# Changes to a minibinder against a Balneolaceae STAS/SEC14 domain protein

The target is a STAS/SEC14 domain-containing protein from Balneolaceae.

Target sequence: MIEVNAHTNDDILAIKASGKLSKEDLDDLEPALNKFATASDDPHLIMILEDFGGWQDTAAFWKDLQLDAEYIGYFDRIAVVGDKKWQEWGTKLVDPITKEEMQFFPIDQAESAWEWLKQNHN

Starting binder: SRRRRRRVLARLRLEVLARVLRELGPNLEPELRPTTPAVKAAVRALGPDHPAVRGMTDEDQVNGAAAIIKAYILGIVFGEAERRYEAIERARQ

The predicted pose of the binder on its target:
């Protein structure tokens, strides 16, 4: 399941993902992601992984990969909040690939993630 | 402009990704499982003592392998798109 909240005053898009993501979940996410990423000058992203089980099938995985390829480069900072080792290492593997800053925050440090995204760095 | 650069790079990344998927897509299984060869290879490449693998359930290992595969593909996609963008900009000078 995906929940999306735009925090326009802070230029932060919040995406909460739980369970296993379907391709339909990601198809439904795409318009909001496009709107926020293309309308904001210095957008920040927070991905909140709450009881997140990964991808339902290969179709979901490919759709996620498509969205990552298209939209990661729009965000200056990306915080990933989660409670699993594979999520932390996933974040650490992608971070050096892009020019954007990505940081992983344990779920009990979610407020630190929000604090980091609200800092005036630009 | 920065907005133009971001938009052009996103387009290039999708073009590179489409090419990568044409090479890989026909050979991927519909479901990622612990027995999937690509999942096994990714876990094996890290080693049994690697922090991303050690102590994880089968589901976490599948998800970790998927994340590794994603990072590998994104590395190719971002790198090639950046190279193409730089070549385009040099040619415009």
């Amino acid at each position: 399941m995906i929940e999306v909240n735009a925090h326009t005053n802070d230029d932060i898009l919040a995406i909460k993902a739980s369970g296993k993501l379907s391709k339909e979940d990601l198809d439904d996410l795409e318009p909001a992601l496009n709107k926020f990423a293309t309308a904001s000058d210095d957008p920040h992203l927070i991905m909140i992984l709450e009881d997140f089980g990964g991808w339902q099938d290969t179709a979901a995985f490919w759709k996620d990969l498509q969205l990552d390829a298209e939209y990661i480069g729009y965000f200056d900072r990306i915080a990933v909040v989660g409670d699993k080792k594979w999520q932390e290492w996933g974040t650490k593997l992608v971070d050096p690939i892009t020019k954007e800053e990505m940081q992983f925050f344990p779920i009990d440090q979610a407020e630190s993630a929000w604090e980091w995204l609200k800092q005036n760095h630009n | 402009s920065r907005r133009r650069r971001r938009r052009v790079l996103a387009r290039l990344r999708l073009e590179v990704l489409a090419r990568v998927l044409r090479e890989l897509g026909p050979n991927l299984e519909p479901e990622l499982r612990p027995t999937t060869p690509a999942v096994k290879a990714a876990v094996r490449a890290l080693g049994p003592d690697h922090p991303a693998v050690r102590g994880m359930t089968d589901e976490d290992q599948v998800n970790g392998a998927a994340a590794i595969i994603k990072a590998y593909i994104l590395g190719i996609v971002f790198g090639e798109a950046e190279r193409r963008y730089e070549a385009i900009e040099r040619a415009r000078q």

All structures and outcomes are computed, not measured, with each effect judged by comparing predicted interfaces.

## 1. Gly64→Leu

Gly64, in binder helix 3, only grazes target Trp86. With leucine there, the mutant ranks about level with the starting design, which remains the incumbent. Leu64 and binder Met56 both settle against Trp86, but the added contact brings no evident benefit.

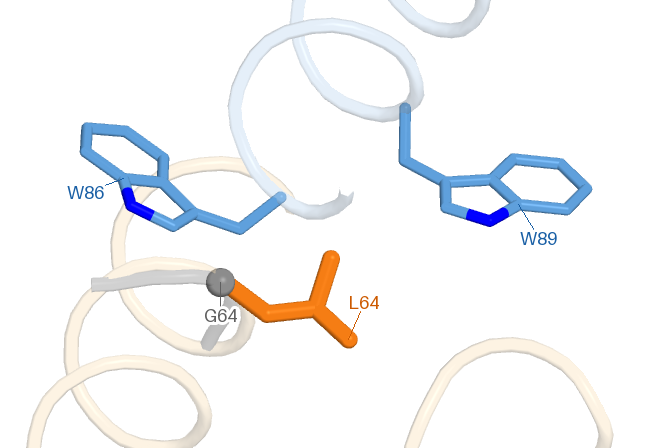
Gly64→Leu beside target Trp86 and Trp89, with the old residue gray, the new orange and the target blue. Dashes in these pictures mark polar contacts in a single prediction; the text goes by what most predictions agree on, which may be fewer bonds.

## 2. Leu21→Arg + Ala38→Leu + Gly64→Leu + Ala67→Ser

Leu21 in helix 1 rests on target Trp62, while Ala38 in helix 2 has no stable partner. Gly64 and Ala67 skim target Trp86, and Ala67 also Trp55 and Gly90. Predicted affinity increases, and this mutant becomes the incumbent.

Arg21 stays on Trp62, Leu64 meets target Trp86 and Trp89, Ser67 makes only light contact, and Leu38 remains free. Binder Leu17 and Glu29 also engage Trp62. Fuller coverage of the tryptophans may help, but Leu64 alone was neutral, and no single change can be credited.

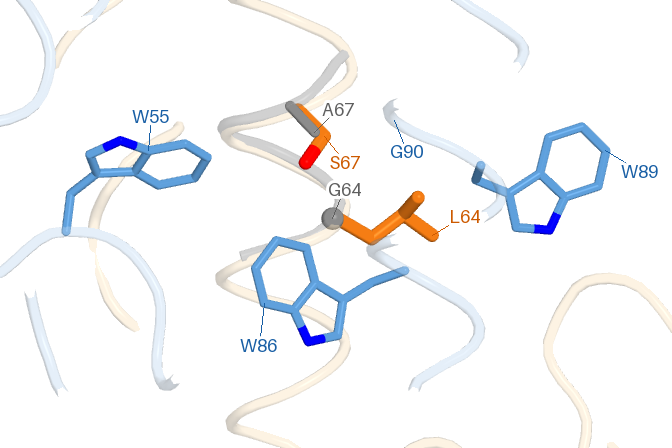
Ala67→Ser and Gly64→Leu with target Trp55, Trp86, Trp89 and Gly90.

## 3. Arg6→Lys

Arg6 in helix 1 hydrogen-bonds to the backbone of target Asp41 and Tyr74, lies against Tyr74 and forms a salt bridge with Asp76. The ranking is essentially unchanged, so arginine stays. Lysine loses the salt bridge but keeps the positive charge and the position's other contacts, which apparently suffice.

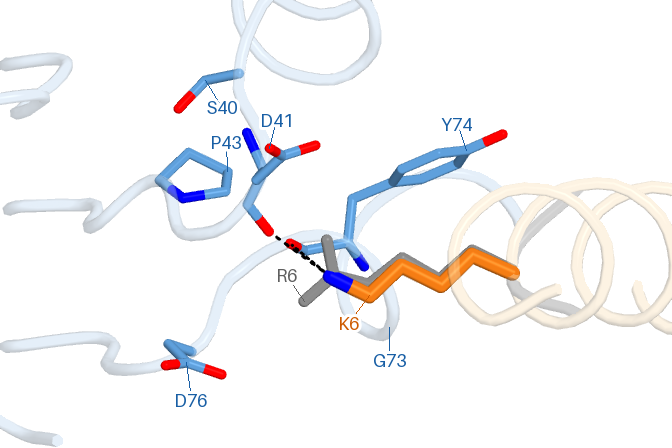
Arg6→Lys near target Asp41, Tyr74 and Asp76.

## 4. Pro37→Arg

Pro37 in helix 2 makes no lasting contact with the target. The calculation favors arginine, and this mutant is the new incumbent.

Arg37 has no stable partner either. Elsewhere, binder loop residue Leu28 gains contact with target Thr58, Phe61 and Trp62, while binder Glu29, Leu32 and Ala52 lose interactions. Replacing the rigid proline may let the nearby loop reseat, though direct contacts do not explain the gain.

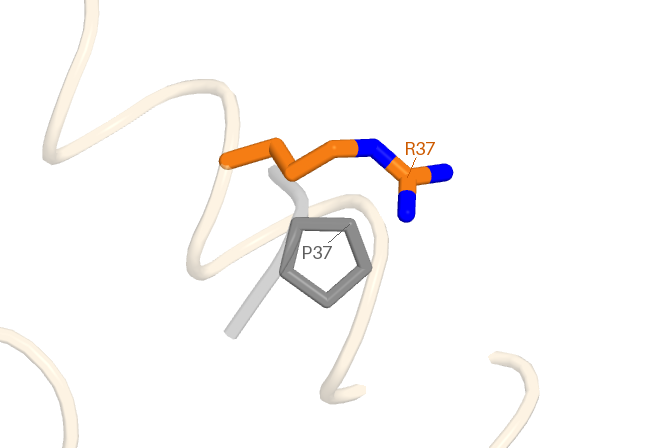
Pro37→Arg, with no target residue near enough to draw.

## 5. Arg3→Leu + Asp60→Tyr + Val77→Leu + Glu82→Tyr

Arg3 in helix 1 pairs with target Asp41 and hydrogen-bonds to the Thr38 backbone. In helix 3, Asp60 lies on target Trp86, Val77 brushes target Ala69, and Glu82 pairs with target Lys99. The mutant ranks worse and is dropped.

Leu3 moves to target Tyr74, Tyr82 has no steady partner, and Tyr60 and Leu77 keep the old contacts. Losing the salt bridges is a plausible cost, as is the disengagement of binder Leu28.

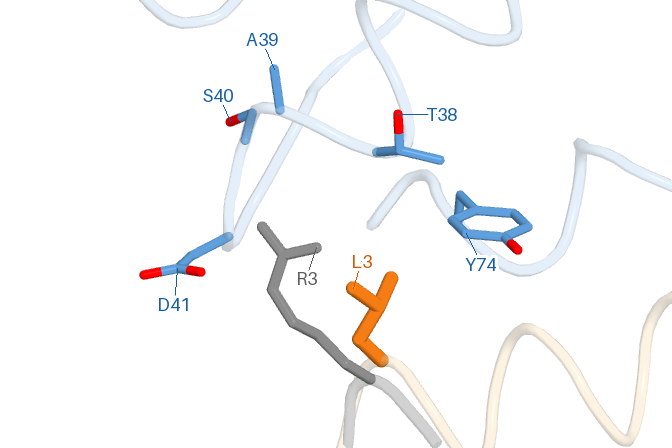
Arg3→Leu near target Thr38, Asp41 and Tyr74.

## 6. Arg6→Ile + Ala10→Ser + Asp60→Gly + Ala66→Leu

In helix 1, Arg6 contacts target Asp41, Tyr74 and Asp76, and Ala10 touches target Glu70. In helix 3, Asp60 and Ala66 meet target Trp86 and Trp55, respectively. Predicted affinity holds about steady, and the incumbent stands.

Ile6 retains only Tyr74, and Gly60 scarcely reaches Trp86. However, Ser10 hydrogen-bonds to the Glu70 backbone and Leu66 adds target Phe61, so gains may offset losses.

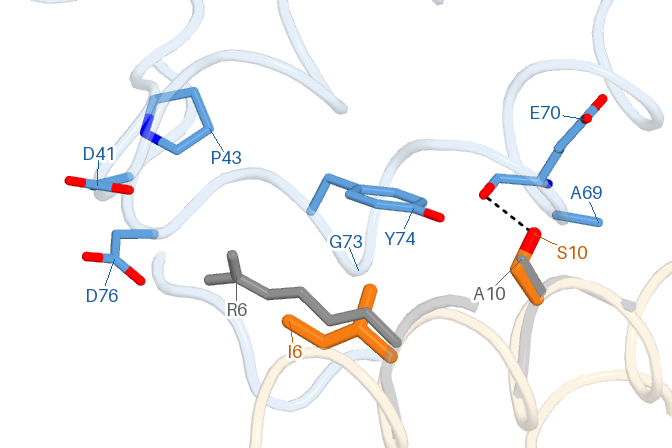
Arg6→Ile and Ala10→Ser with target Asp41, Glu70, Tyr74 and Asp76.

## 7. Ala10→Gln + Leu28→Phe + Glu59→Trp + Ala66→Ser

Ala10 touches target Glu70, and Leu28 spans target Thr58, Phe61 and Trp62. In helix 3, Glu59 pairs with target Lys20 and Ala66 meets target Trp55. This combination is disfavored by the calculation.

Gln10 adds a hydrogen bond to the Glu70 backbone and reaches target Tyr74, while Ser66 keeps Trp55. Phe28 loses Thr58, and Trp59 lies against Lys20 without complementing its charge. Either loss could outweigh the gains.

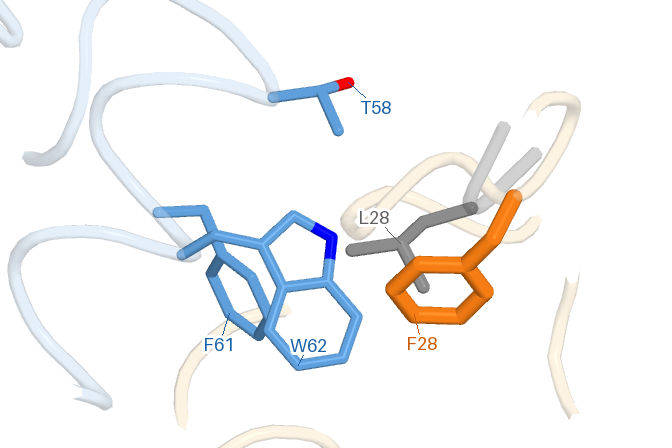
Leu28→Phe beside target Thr58, Phe61 and Trp62.

## 8. Ile73→Val

Ile73 in helix 3 sits against target Trp62 and Leu65. Predicted affinity decreases with valine, so isoleucine stays. Val73 keeps both partners, but binder Leu28 loses its hold on the same target helix. Being one carbon smaller, valine probably fills this hydrophobic site less completely.

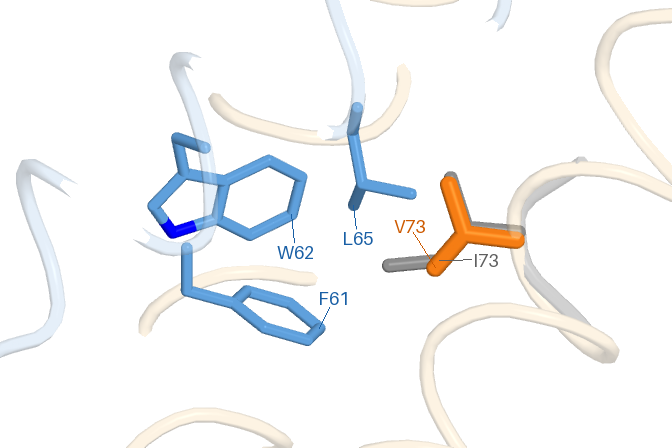
Ile73→Val with target Phe61, Trp62 and Leu65.

## 9. Leu74→Gln

Binder Leu74 in helix 3 contacts target Leu65, Asp68, Val94 and Ile97. The glutamine mutant ranks worse than the incumbent. Gln74 keeps Leu65 and hydrogen-bonds to Asp68 but gives up Val94 and Ile97. The new bond seems not to repay placing a polar amide in a largely nonpolar site.

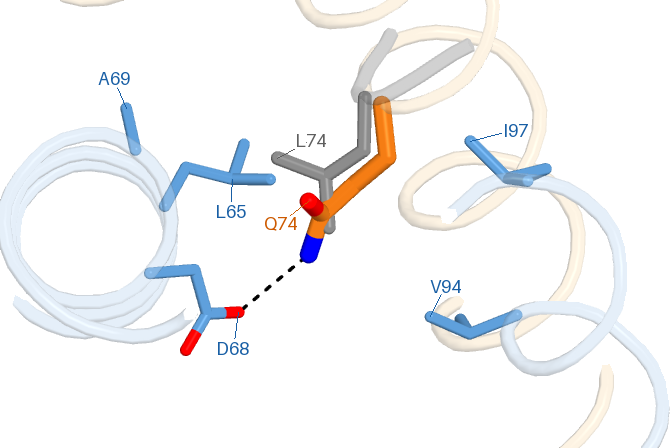
Leu74→Gln among target Leu65, Asp68, Val94 and Ile97.

## 10. Arg3→Tyr + Ala52→Arg + Ser67→Tyr + Leu74→Ile

Arg3 engages target Thr38 and Asp41, and the backbone of loop residue Ala52 hydrogen-bonds to target Trp89. Ser67 skims target Trp55, Trp86, Gly90 and Leu93, while Leu74 touches target Leu65, Asp68, Val94 and Ile97. The calculation disfavors this mutant.

Arg52 adds contact with Trp89, and Tyr67 presses against Trp55, Trp86, Gly90 and Val94. Yet Tyr3 loses its partners, Ile74 loses Val94, and binder Phe78 leaves Ile97. The lost charge pair or poorer nonpolar fit could be responsible.

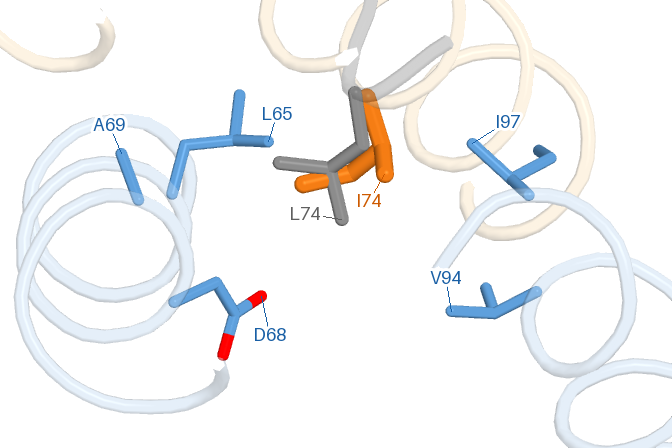
Leu74→Ile among target Leu65, Asp68, Val94 and Ile97.

## 11. Leu24→Gln + Met56→Ser + Asn63→Thr + Leu64→Arg

Leu24 in helix 1 grazes target Trp62, and loop residue Met56 lies on target Lys85. In helix 3, Asn63 touches target Trp86 and hydrogen-bonds to the Gly53 backbone, while Leu64 covers target Trp89. Predicted affinity decreases.

Thr63 keeps its interactions and adds target Phe52 and Gly54. Gln24 and Ser56 disengage, as does binder Leu28, and Arg64 trades Trp89 for Trp86. Replacing nonpolar side chains with polar ones may leave the target's aromatic surface less well covered.

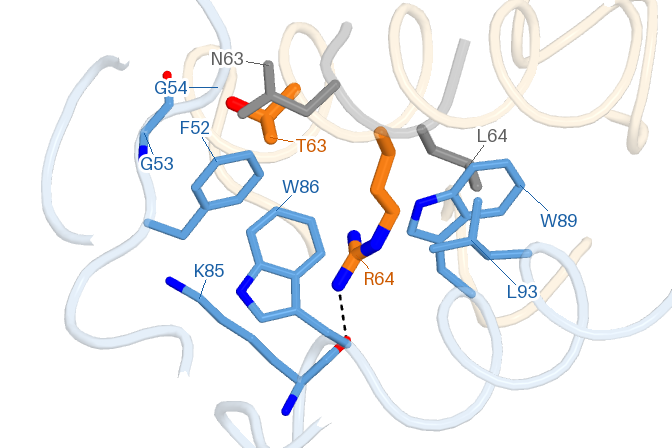
Asn63→Thr and Leu64→Arg near target Phe52, Gly53, Trp86 and Trp89.

## 12. Leu14→Phe + Glu59→Arg + Ala66→Arg + Ala71→Val

Leu14 in helix 1 touches target Gln66 and Glu70. In helix 3, Glu59, Ala66 and Ala71 meet target Lys20, Trp55 and Leu93, respectively. The mutant ranks level with the incumbent and is not adopted.

Phe14 and Arg66 keep the same partners, while Arg59 puts a like charge near Lys20. Val71 gains target Val94 and Ile97 as binder Leu74 loses them. The Lys20 salt bridge may be dispensable, or its loss masked by the other changes.

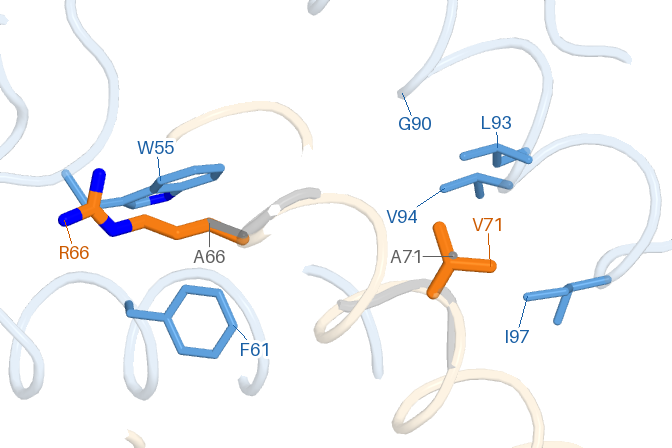
Ala71→Val and Ala66→Arg with target Trp55, Leu93, Val94 and Ile97.

## 13. Asp60→Ser

Asp60 rests on target Trp86. Serine leaves predicted affinity much the same, and aspartate is retained. Ser60 still touches the tryptophan, suggesting that this position needs no negative charge.

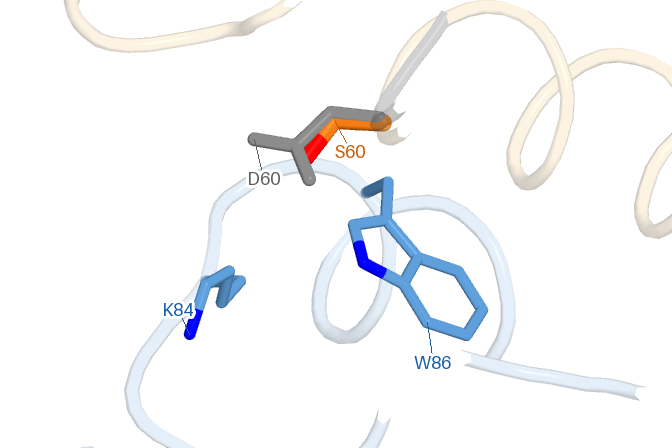
Asp60→Ser beside target Lys84 and Trp86.

## 14. Ala66→Asn

Ala66 lies against target Trp55. The calculation shows no clear preference, so the incumbent stands. Asn66 also reaches target Phe61, as leucine did in mutant 6, but that contact appears to add little.

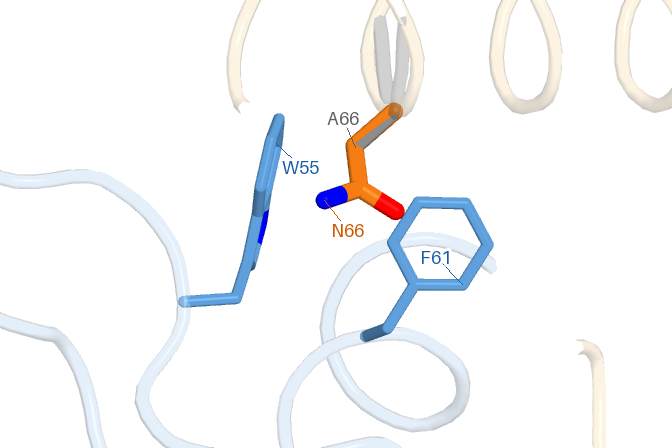
Ala66→Asn beside target Trp55 and Phe61.

## 15. Asp60→Glu

This change lengthens the acidic side chain resting on target Trp86. The mutant ranks worse. Glu60 keeps Trp86 and gains a salt bridge to target Lys84, so the contacts do not account for the outcome.

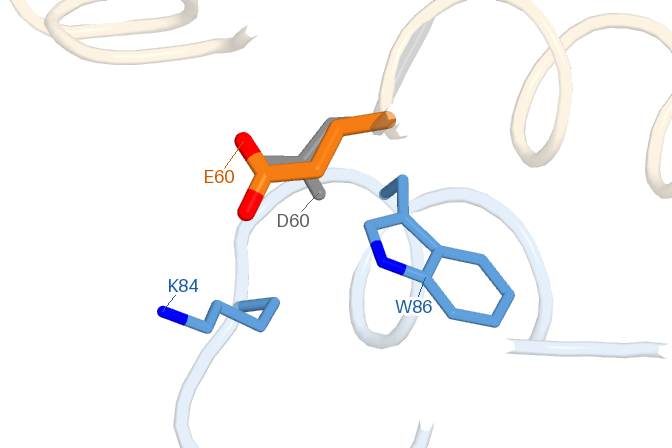
Asp60→Glu beside target Lys84 and Trp86.

## 16. Arg13→Lys + Glu59→Gln + Ala71→Leu + Gly75→Val

Arg13 in helix 1 touches target Ala69 and hydrogen-bonds to its backbone. In helix 3, Glu59 pairs with target Lys20, Ala71 meets target Leu93, and Gly75 brushes target Ile97. Together, the changes are disfavored by the calculation.

Lys13 loses the hydrogen bond and Gln59 the salt bridge. Leu71 adds target Val94 and Ile97, and Val75 also meets Ile97, but binder Leu74 loses Val94 and binder Leu64 leaves target Trp89. Crowding and the lost polar interactions may both contribute.

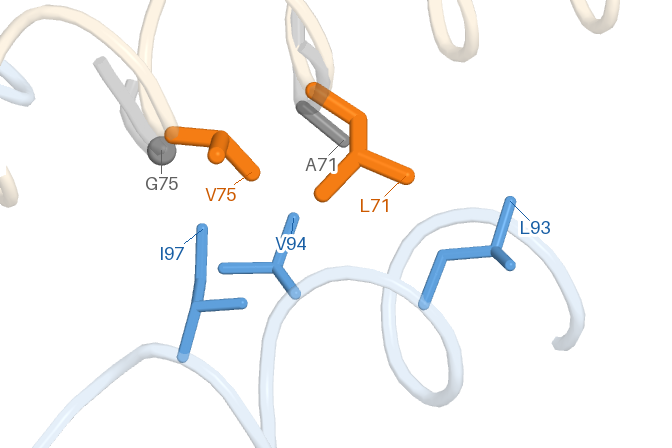
Ala71→Leu and Gly75→Val with target Leu93, Val94 and Ile97.

## Final design and target preferences

Mutant 4 is the best design and ranks far better than the start. It carries Leu21→Arg + Pro37→Arg + Ala38→Leu + Gly64→Leu + Ala67→Ser.

Final binder: SRRRRRRVLARLRLEVLARVRRELGPNLEPELRPTTRLVKAAVRALGPDHPAVRGMTDEDQVNLAASIIKAYILGIVFGEAERRYEAIERARQ

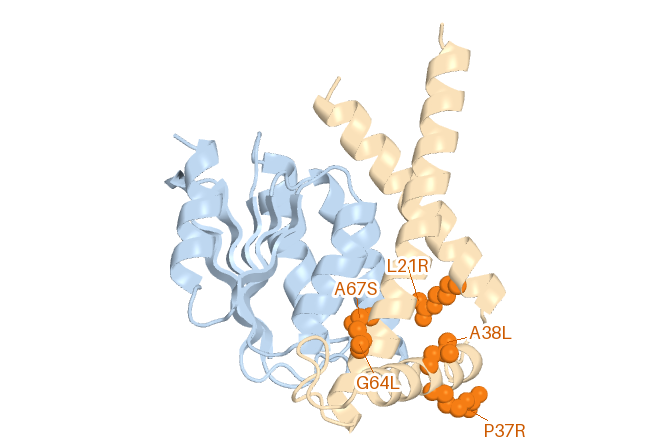
The final complex, with the target pale blue, the binder pale orange and the changed side chains as orange spheres.

The predictions favor a nonpolar core on binder helix 3. The clearest evidence is for Ile73, against target Trp62 and Leu65, and Leu74, against target Leu65, Val94 and Ile97. Binder Ile69, Lys70 and Phe78 extend this face but were never varied. The preferred design also places Leu64 on target Trp89 and has arginine instead of proline at binder position 37, accompanied by Leu28 lying across target Thr58, Phe61 and Trp62.

Around this core, the predictions appear to favor complementary charges, notably binder Arg3 with target Asp41 and binder Glu82 with target Lys99, although that evidence comes only from combined changes. The binder tolerates lysine at position 6, serine at 60 and asparagine at 66. The calculations argue against shortening Ile73, making Leu74 polar, lengthening Asp60 and, less certainly, adding bulk at positions 71 and 75 together.